The target is a FAS1 domain-containing protein from Streptosporangium carneum.

Target sequence: MTDRLETAKDITLFAPVDAAFTKLSAAEQQQLFADRDKLAQVVSYHVAMGRHSLADLSDTVLPTLQGGKLTIKRSGDIYMVNEATVLCGNIQTANATVYFIDTVLKP

Starting minibinder: MNAARFWLEMLLEVLGRDDLSRAERRRIAERNLREFERVRAELSPQNQRYLDFYREMFKIAVEAVL

Predicted starting complex, target first:
């Protein structure tokens, strides 16, 4: 048996930029930040399991840590995650790939 | 300050240290979270909310991979 069974998991993070939060109404922000459990659920929806480069992303569906699914669409050089546009990304860390998006994802 | 860059830099410090053990990386994550809380307390209420989002994202990312 190899020790590979003890390796760390890989994830993909879709992080809203600061401007993405300004698109939410005051009521939507209040609901998002109302309590820790609601915030954690929404944030978990921004986390997809597995590492996904732009080359791996096509018209597909990604499961999230929250349990819901993200729909990935490509139009030319533009990538969308649900209704959010990917602004920049494929930022590699040891265990995660990060994409910045222009809209907060809602489960 | 750009809150998104701040949390990304914290995440990269922790997860980019593949030369350290899981326990050592968790210790660094806890230290970075304490510094995050100090920075948050000095910001406007609006920026505090955005940092709350990124704080939760940082915690979830650490728990998922460490």
């Amino acid at each position: 048996m190899t020790d590979r069974l003890e390796t760390a998991k890989d994830i993909t993070l879709f992080a809203p930029v600061d401007a993405a939060f300004t698109k939410l109404s005051a009521a939507e922000q209040q609901q998002l930040f109302a309590d820790r459990d609601k915030l954690a659920q929404v944030v978990s929806y921004h986390v997809a399991m597995g590492r996904h480069s732009l080359a791996d992303l096509s018209d597909t569906v990604l499961p999230t840590l929250q349990g819901g699914k993200l729909t990935i669409k490509r139009s030319g050089d533009i990538y969308m995650v649900n209704e959010a546009t990917v602004l920049c990304g494929n930022i590699q860390t040891a265990n995660a790939t990060v994409y910045f998006i222009d809209t907060v994802l809602k489960p | 300050m750009n809150a998104a860059r701040f949390w990304l830099e914290m995440l990269l410090e922790v997860l980019g240290r593949d030369d350290l053990s899981r326990a050592e990386r968790r210790r660094i994550a806890e230290r970075n979270l304490r510094e995050f809380e100090r920075v948050r307390a000095e910001l406007s209420p609006q920026n505090q909310r955005y940092l709350d989002f990124y704080r939760e994202m940082f915690k979830i990312a650490v728990e998922a991979v460490l």

All structures and binding effects here are computed, and only experiments could confirm them.

## Round 1: Three positions on helix 3

Arg49Met/Tyr50Trp/Tyr54Leu replaces an arginine resting on target Phe33 and two tyrosines against target Phe21. Binder Tyr54 also hydrogen-bonds to target Pro16 and Asp18. The change seems to help predicted binding, and the variant becomes the current lead.

Binder Leu54 gives up those bonds, but Trp50 takes over the one to the target's Pro16 backbone, and Met49 also reaches target Gln29. Broader packing may compensate, though no single replacement can be credited.

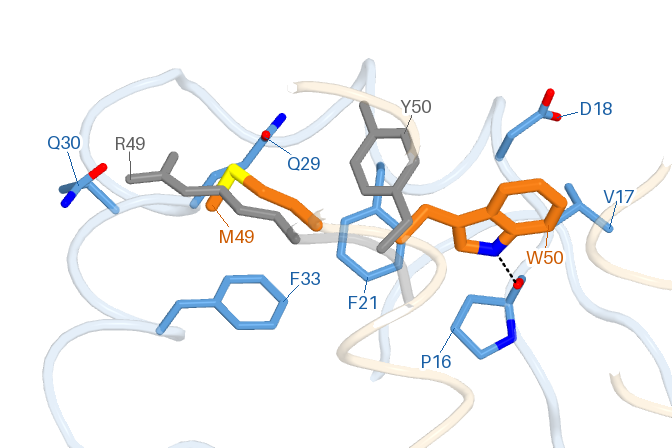
Tyr50Trp and Arg49Met near target Pro16, Phe21 and Phe33, with old side chains gray, new ones orange and target residues blue. The close-ups each come from a single predicted structure, whose polar contacts are dashed; the discussion ignores those that don't recur across predictions.

## Round 2: Moving an aromatic ring

Trp50Asn/Asp52Leu/Ile60Tyr changes that tryptophan, an aspartate on target Phe33 and an isoleucine on target Ala40 and Val43. The complex is predicted to be much less tight than the current lead's.

Binder Tyr60 extends to target Ser44 and Leu65, while Asn50 bonds to target Asp18 but loses Pro16 and Val17. These contacts do not clearly explain so large a drop.

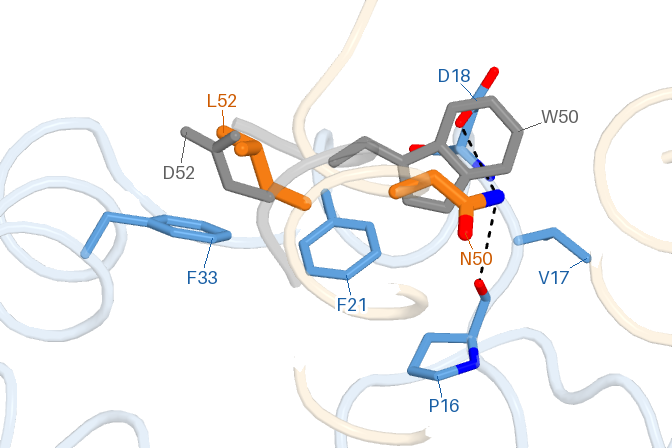
Trp50Asn and Asp52Leu near target Asp18, Phe21 and Phe33.

## Round 3: Two rings and a proline

Leu54Phe/Met57Phe/Ala61Pro alters a leucine grazing the target, a methionine nestled among target Leu13, Phe14, Ala15, Val43 and His46, and an alanine on target Leu13. The variant is expected to bind far less avidly than the current lead.

No reliable binding geometry emerges. Proline may disrupt helix 3, and the rings may crowd the interface.

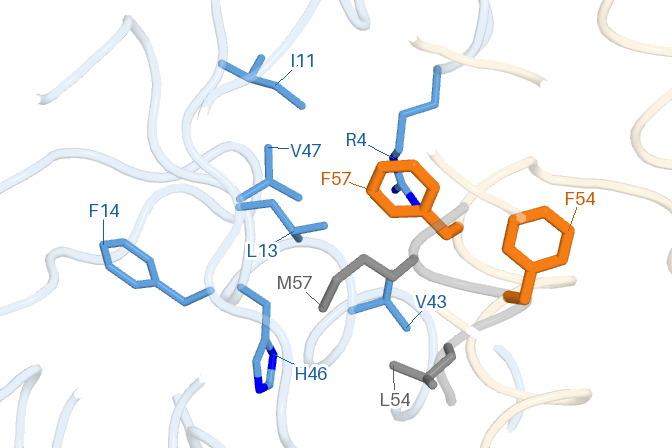
Met57Phe and Leu54Phe with target Leu13, Phe14, Val43 and His46.

## Round 4: Beside a target loop

Leu15Tyr/Ala61Asn replaces a leucine whose backbone bonds to target Ala94, plus the alanine on target Leu13. In the predictions, this pair falls far behind the current lead.

The backbone bond survives and binder Asn61 bonds to target Asn95, but binder Trp50 loses much of its grip. The larger side chains may shift the binder's seating.

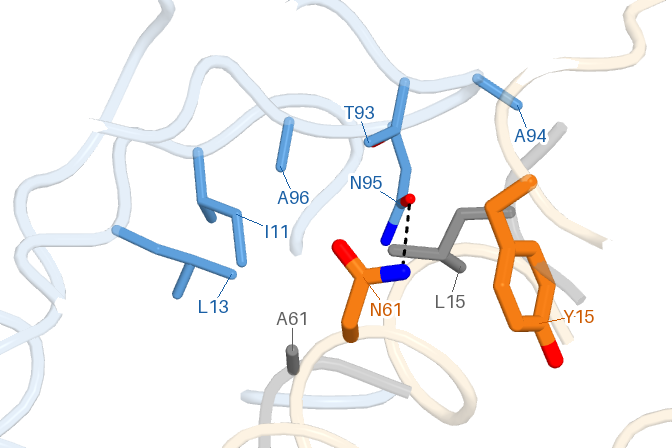
Leu15Tyr and Ala61Asn near target Leu13, Ala94 and Asn95.

## Round 5: Two new charges

Asn47Arg/Ile60Asp changes an asparagine brushing target Asp18 and the isoleucine on target Ala40 and Val43. It is predicted to weaken binding sharply.

The binder's placement becomes uncertain. A likely cause is the cost of stripping water from aspartate against a nonpolar patch.

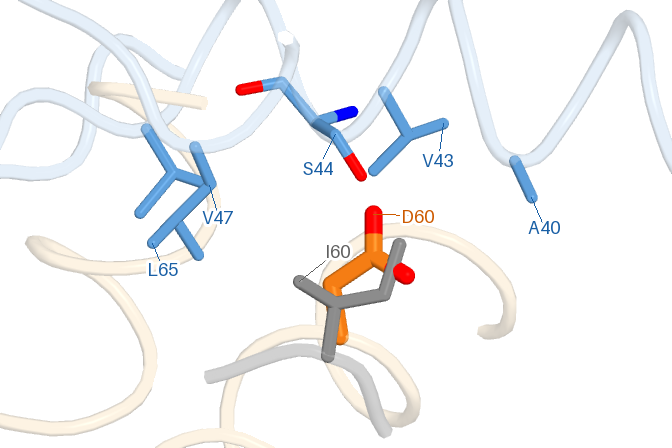
Ile60Asp, overlaid on the earlier pose, near target Ala40, Val43 and Leu65.

## Round 6: More polar side chains

Met49Arg/Ile60Ser/Val65Gln replaces hydrophobic residues touching target Gln29 and Phe33, Ala40 and Val43, and Ile11 and Asn95, respectively. The model expects binding to fall steeply.

Binder Arg49 retains target Phe33, Ser60 only skims the surface, and Gln65 trades packing for a hydrogen bond to target Asn95. Lost hydrophobic coverage, which extends to helix 1, is a plausible cause.

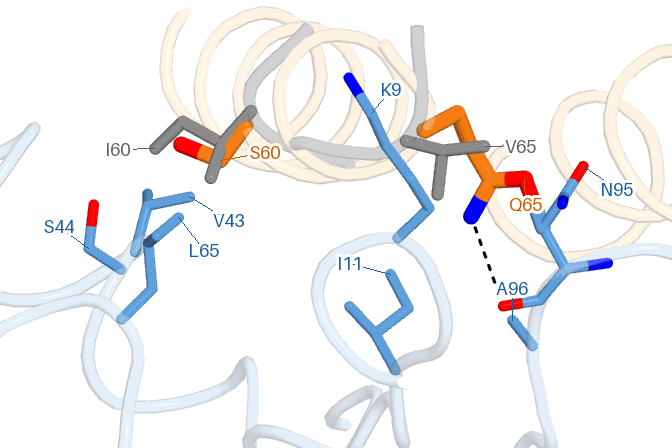
Val65Gln and Ile60Ser near target Ile11, Val43 and Asn95.

## Round 7: Two methionines

Met49Pro/Met57Leu replaces one methionine on target Gln29 and Phe33 and another bridging a target strand and helix. The change seems to hurt predicted binding badly.

Binder Leu57 keeps only target Ala15 and Val43, and Pro49 only target Phe33. Proline may also distort the helix, since it cannot donate a backbone hydrogen bond.

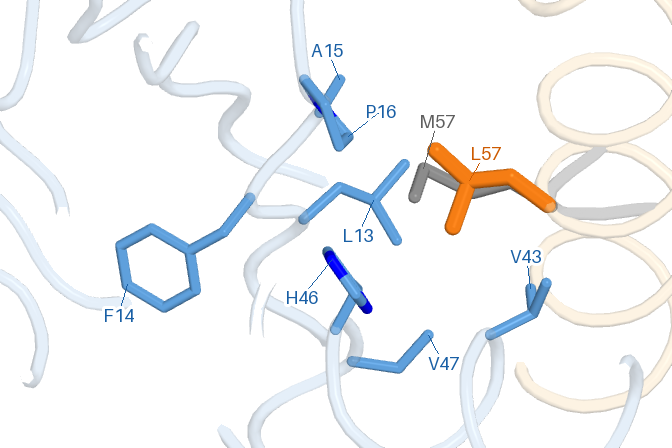
Met57Leu near target Leu13, Ala15, Val43 and His46.

## Round 8: Neighbors on helix 3

Glu56Ser/Met57Lys changes a glutamate against target Leu39 and Val43, along with the bridging methionine. The modelled complex is far weaker than the current lead's.

The model cannot settle on an arrangement, perhaps because lysine brings a charge into a largely hydrophobic site.

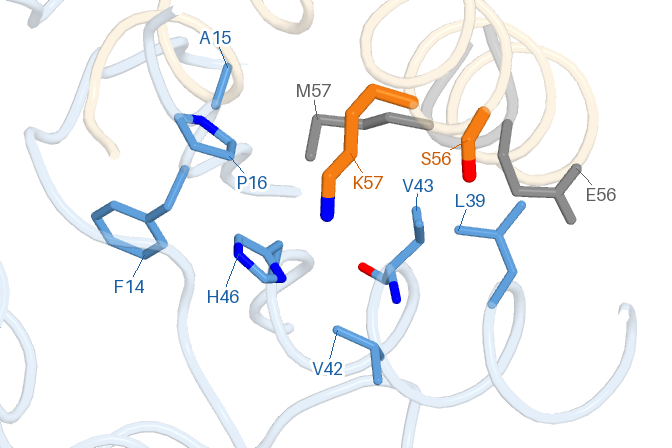
Met57Lys and Glu56Ser, overlaid on the earlier pose, near target Ala15, Leu39 and Val43.

## Round 9: Rearranging charges

Met49Arg/Lys59Glu replaces the methionine on target Gln29 and Phe33 and a lysine with no lasting target contact. The variant is predicted to bind more avidly than the current lead, and takes its place.

Binder Arg49 touches target Phe33, the backbones of binder Ala3 and Ala4 bond to target Asp18, and binder Glu59 stays uninvolved. The contacts do not reveal which replacement matters, but arginine alone now looks an unlikely cause of the round 6 result.

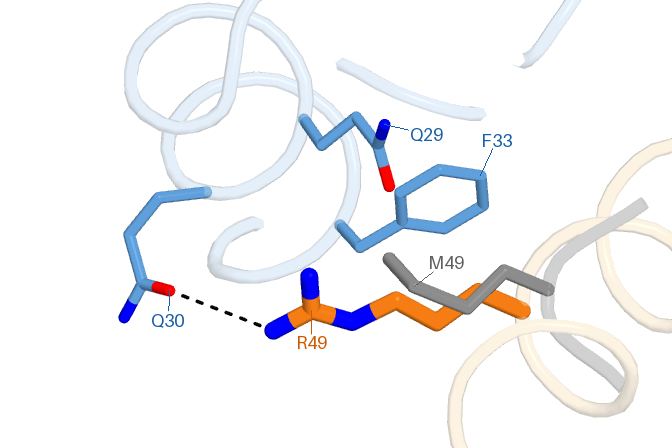
Met49Arg near target Gln29, Gln30 and Phe33.

## Round 10: Shorter side chains

Ala4Gly/Met57Leu alters an alanine packed against target Val17 and Phe100 and the methionine, now on target Ala15, Val43 and His46. In predicted binding it roughly matches the current lead, which stays.

Binder Gly4 makes only glancing contact, while Leu57 keeps target Ala15 and Val43. Leucine appears tolerable here, which casts suspicion on the proline in round 7.

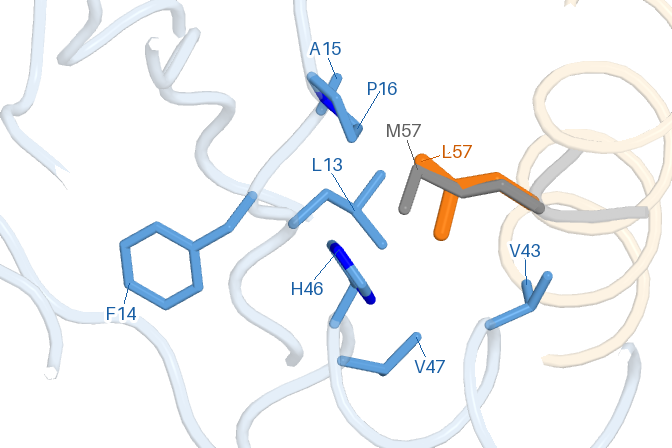
Met57Leu beside target Ala15, Val43 and His46.

## Round 11: Alanine and proline

Leu11Ala/Glu56Pro replaces a leucine lightly touching target Leu13 and Val98 and the glutamate, now on target Ala40 and Val43. The computation predicts much weaker binding.

No dependable complex results. Proline probably disturbs helix 3, and the smaller alanine may loosen packing around helix 1.

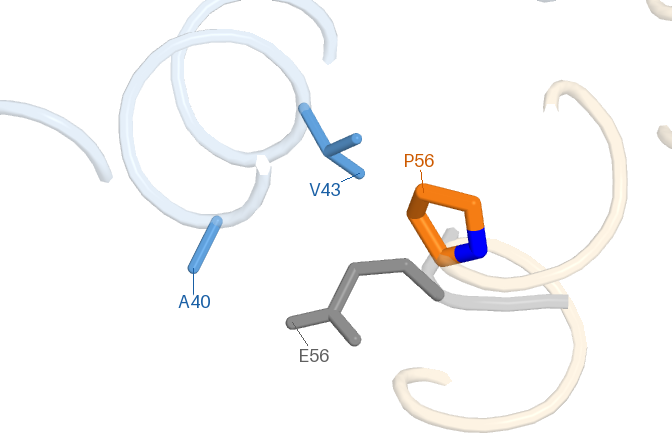
Glu56Pro, overlaid on the earlier pose, beside target Ala40 and Val43.

## Round 12: Positions 1 and 50

Met1Phe/Trp50Thr changes a methionine grazing target Asp18 and the tryptophan, now over target Asp18, Phe21 and Thr22. The model expects binding to rise, and this becomes the current lead.

Binder Phe1 remains peripheral and Thr50 keeps only target Phe21. However, binder Arg49 now bonds to target Gln29, and binder Met57 regains target Leu13 and Phe14. The compact threonine may let helix 3 settle better.

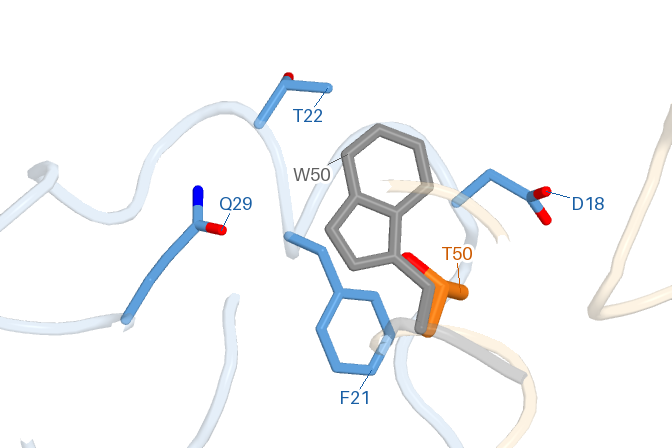
Trp50Thr near target Asp18, Phe21, Thr22 and Gln29.

## Round 13: Facing two phenylalanines

Leu8Asp/Thr50Ile replaces residues lying against target Phe100 and Phe21, respectively. The change seems to hurt modelled binding greatly.

Binder Ile50 still meets target Phe21, but Asp8 disengages, and its neighbors Ala4 and Trp7 lose packing. This suggests that a charge is unwelcome on helix 1's hydrophobic face.

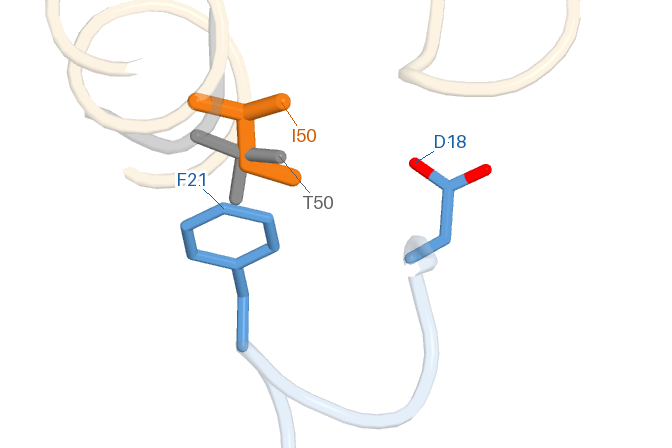
Thr50Ile beside target Asp18 and Phe21.

## Round 14: Across two helices

Leu15His/Arg49Lys/Phe53Leu changes a leucine on target Thr93, the arginine bonded to target Gln29, and a phenylalanine in a target pocket that includes Phe21, Leu32, Phe33, Leu39 and Val43. The complex is predicted to hold far less tightly than the current lead's.

Its geometry is unresolved. Leucine may underfill the pocket, though the other replacements could contribute.

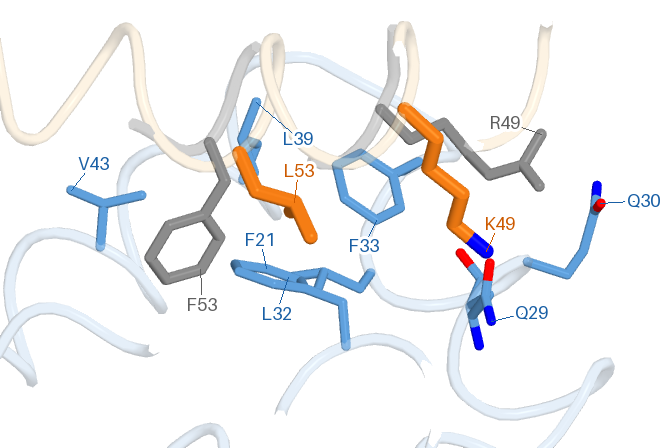
Phe53Leu and Arg49Lys, overlaid on the earlier pose, near target Phe21, Gln29 and Phe33.

## Round 15: Leucine and glutamate

Ala3Leu/Leu54Glu replaces an alanine whose backbone bonds to target Asp18 and a leucine skimming target Ala15 and Pro16. The variant is expected to bind less avidly than the current lead.

Binder Leu3 keeps the bond, Glu54 hardly engages, and Met57 loses target Leu13 and Phe14. Glutamate may be poorly suited to these nonpolar surroundings.

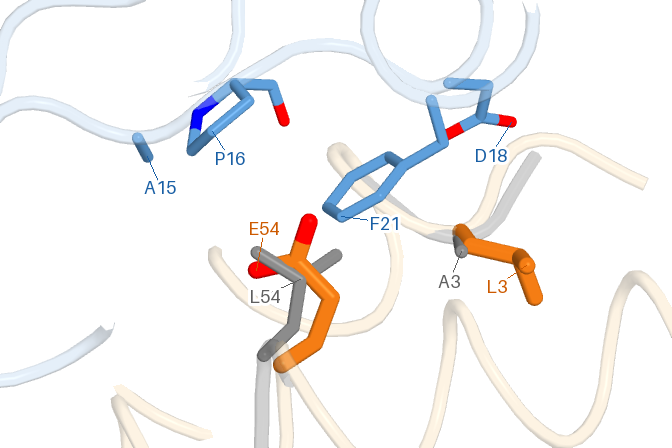
Leu54Glu and Ala3Leu near target Pro16, Asp18 and Phe21.

## Round 16: Glycine and lysine

Leu15Gly/Arg25Lys changes the leucine on target Thr93 and an arginine just reaching target Ala94. This pair underperforms the current lead in predicted binding.

Binder Lys25 forms a salt bridge with target Glu6, while Gly15 keeps its backbone bond but loses target Thr93. Lost packing and glycine's flexibility may outweigh the new charge pair.

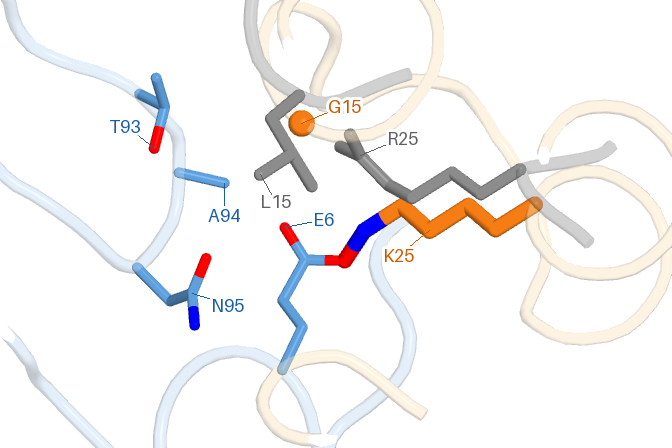
Leu15Gly and Arg25Lys near target Glu6, Thr93 and Ala94.

## Round 17: Branched side chains

Trp7Ile/Gln46Leu/Phe53Leu replaces a tryptophan spanning target Leu13, Ala15, Val98 and Phe100, a glutamine bonded to target Gln29, and the pocket phenylalanine. It is predicted to weaken binding severely.

Again, the binder cannot be placed reliably. Losing two broad aromatic surfaces is the likeliest explanation.

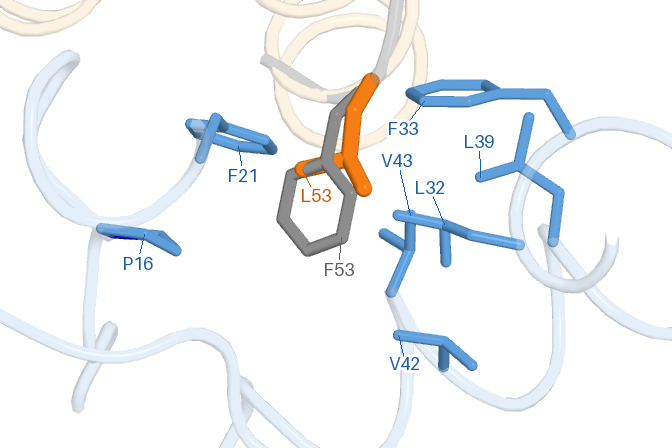
Phe53Leu with target Phe21, Leu32, Phe33 and Leu39.

## Round 18: Charge and bulk

Arg49Glu/Leu54Trp changes the arginine at target Gln29 and Phe33 and the leucine near target Ala15 and Pro16. The model expects binding to fall substantially.

Binder Glu49 loses the bond to target Gln29. Binder Trp54 adds packing, including target Phe21 and Phe100, but its neighbors Phe53 and Met57 lose some, so the ring may act as a wedge.

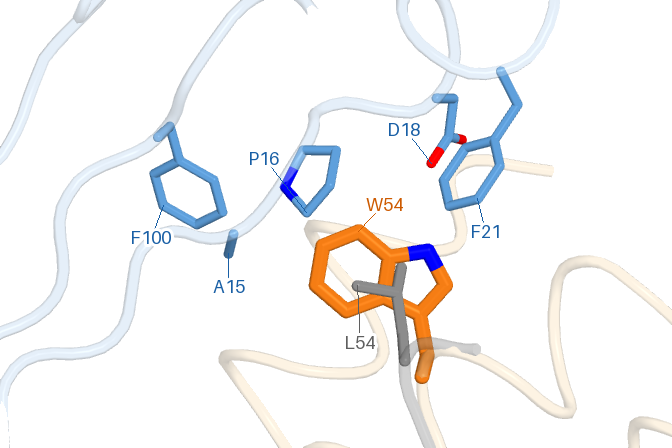
Leu54Trp near target Ala15, Pro16, Phe21 and Phe100.

## What the predictions favor

The best design comes from round 12. It carries Met1Phe/Tyr50Thr/Tyr54Leu/Lys59Glu and is predicted to bind far better than the start.

Final sequence: FNAARFWLEMLLEVLGRDDLSRAERRRIAERNLREFERVRAELSPQNQRTLDFLREMFEIAVEAVL

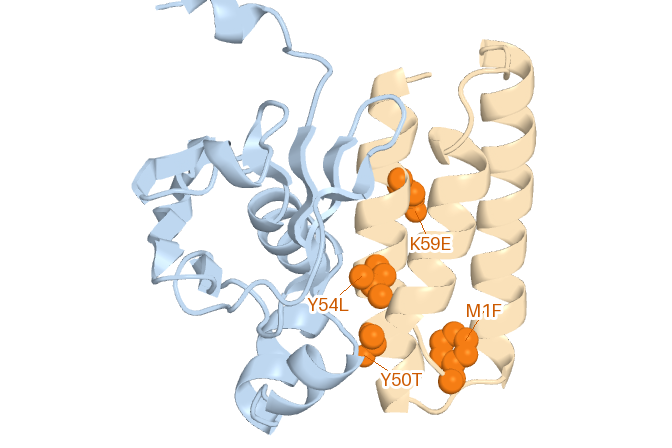
The final complex, with the target pale blue, the binder pale orange and side chains that differ from the start as orange spheres.

The predictions favor a hydrophobic face built from two helices. On binder helix 3, aromatic Phe53 fills the pocket around target Phe21 and Phe33, supported by methionine or perhaps leucine at 57 and isoleucine at 60. On helix 1, binder Trp7 and Leu8 cover the target strands around Phe100, and binder Leu15 rests on target Thr93. At the binder's rim, the best combination has Arg49, a compact Thr50 and a modest, nonpolar Leu54.

The predictions disfavor charges at binder positions 8, 54, 57 and 60, prolines in helix 3, and smaller side chains at 7 and 53. Extra hydrogen bonds or salt bridges do not appear to repay lost packing. Because every round combines replacements, these preferences for individual positions remain inferences.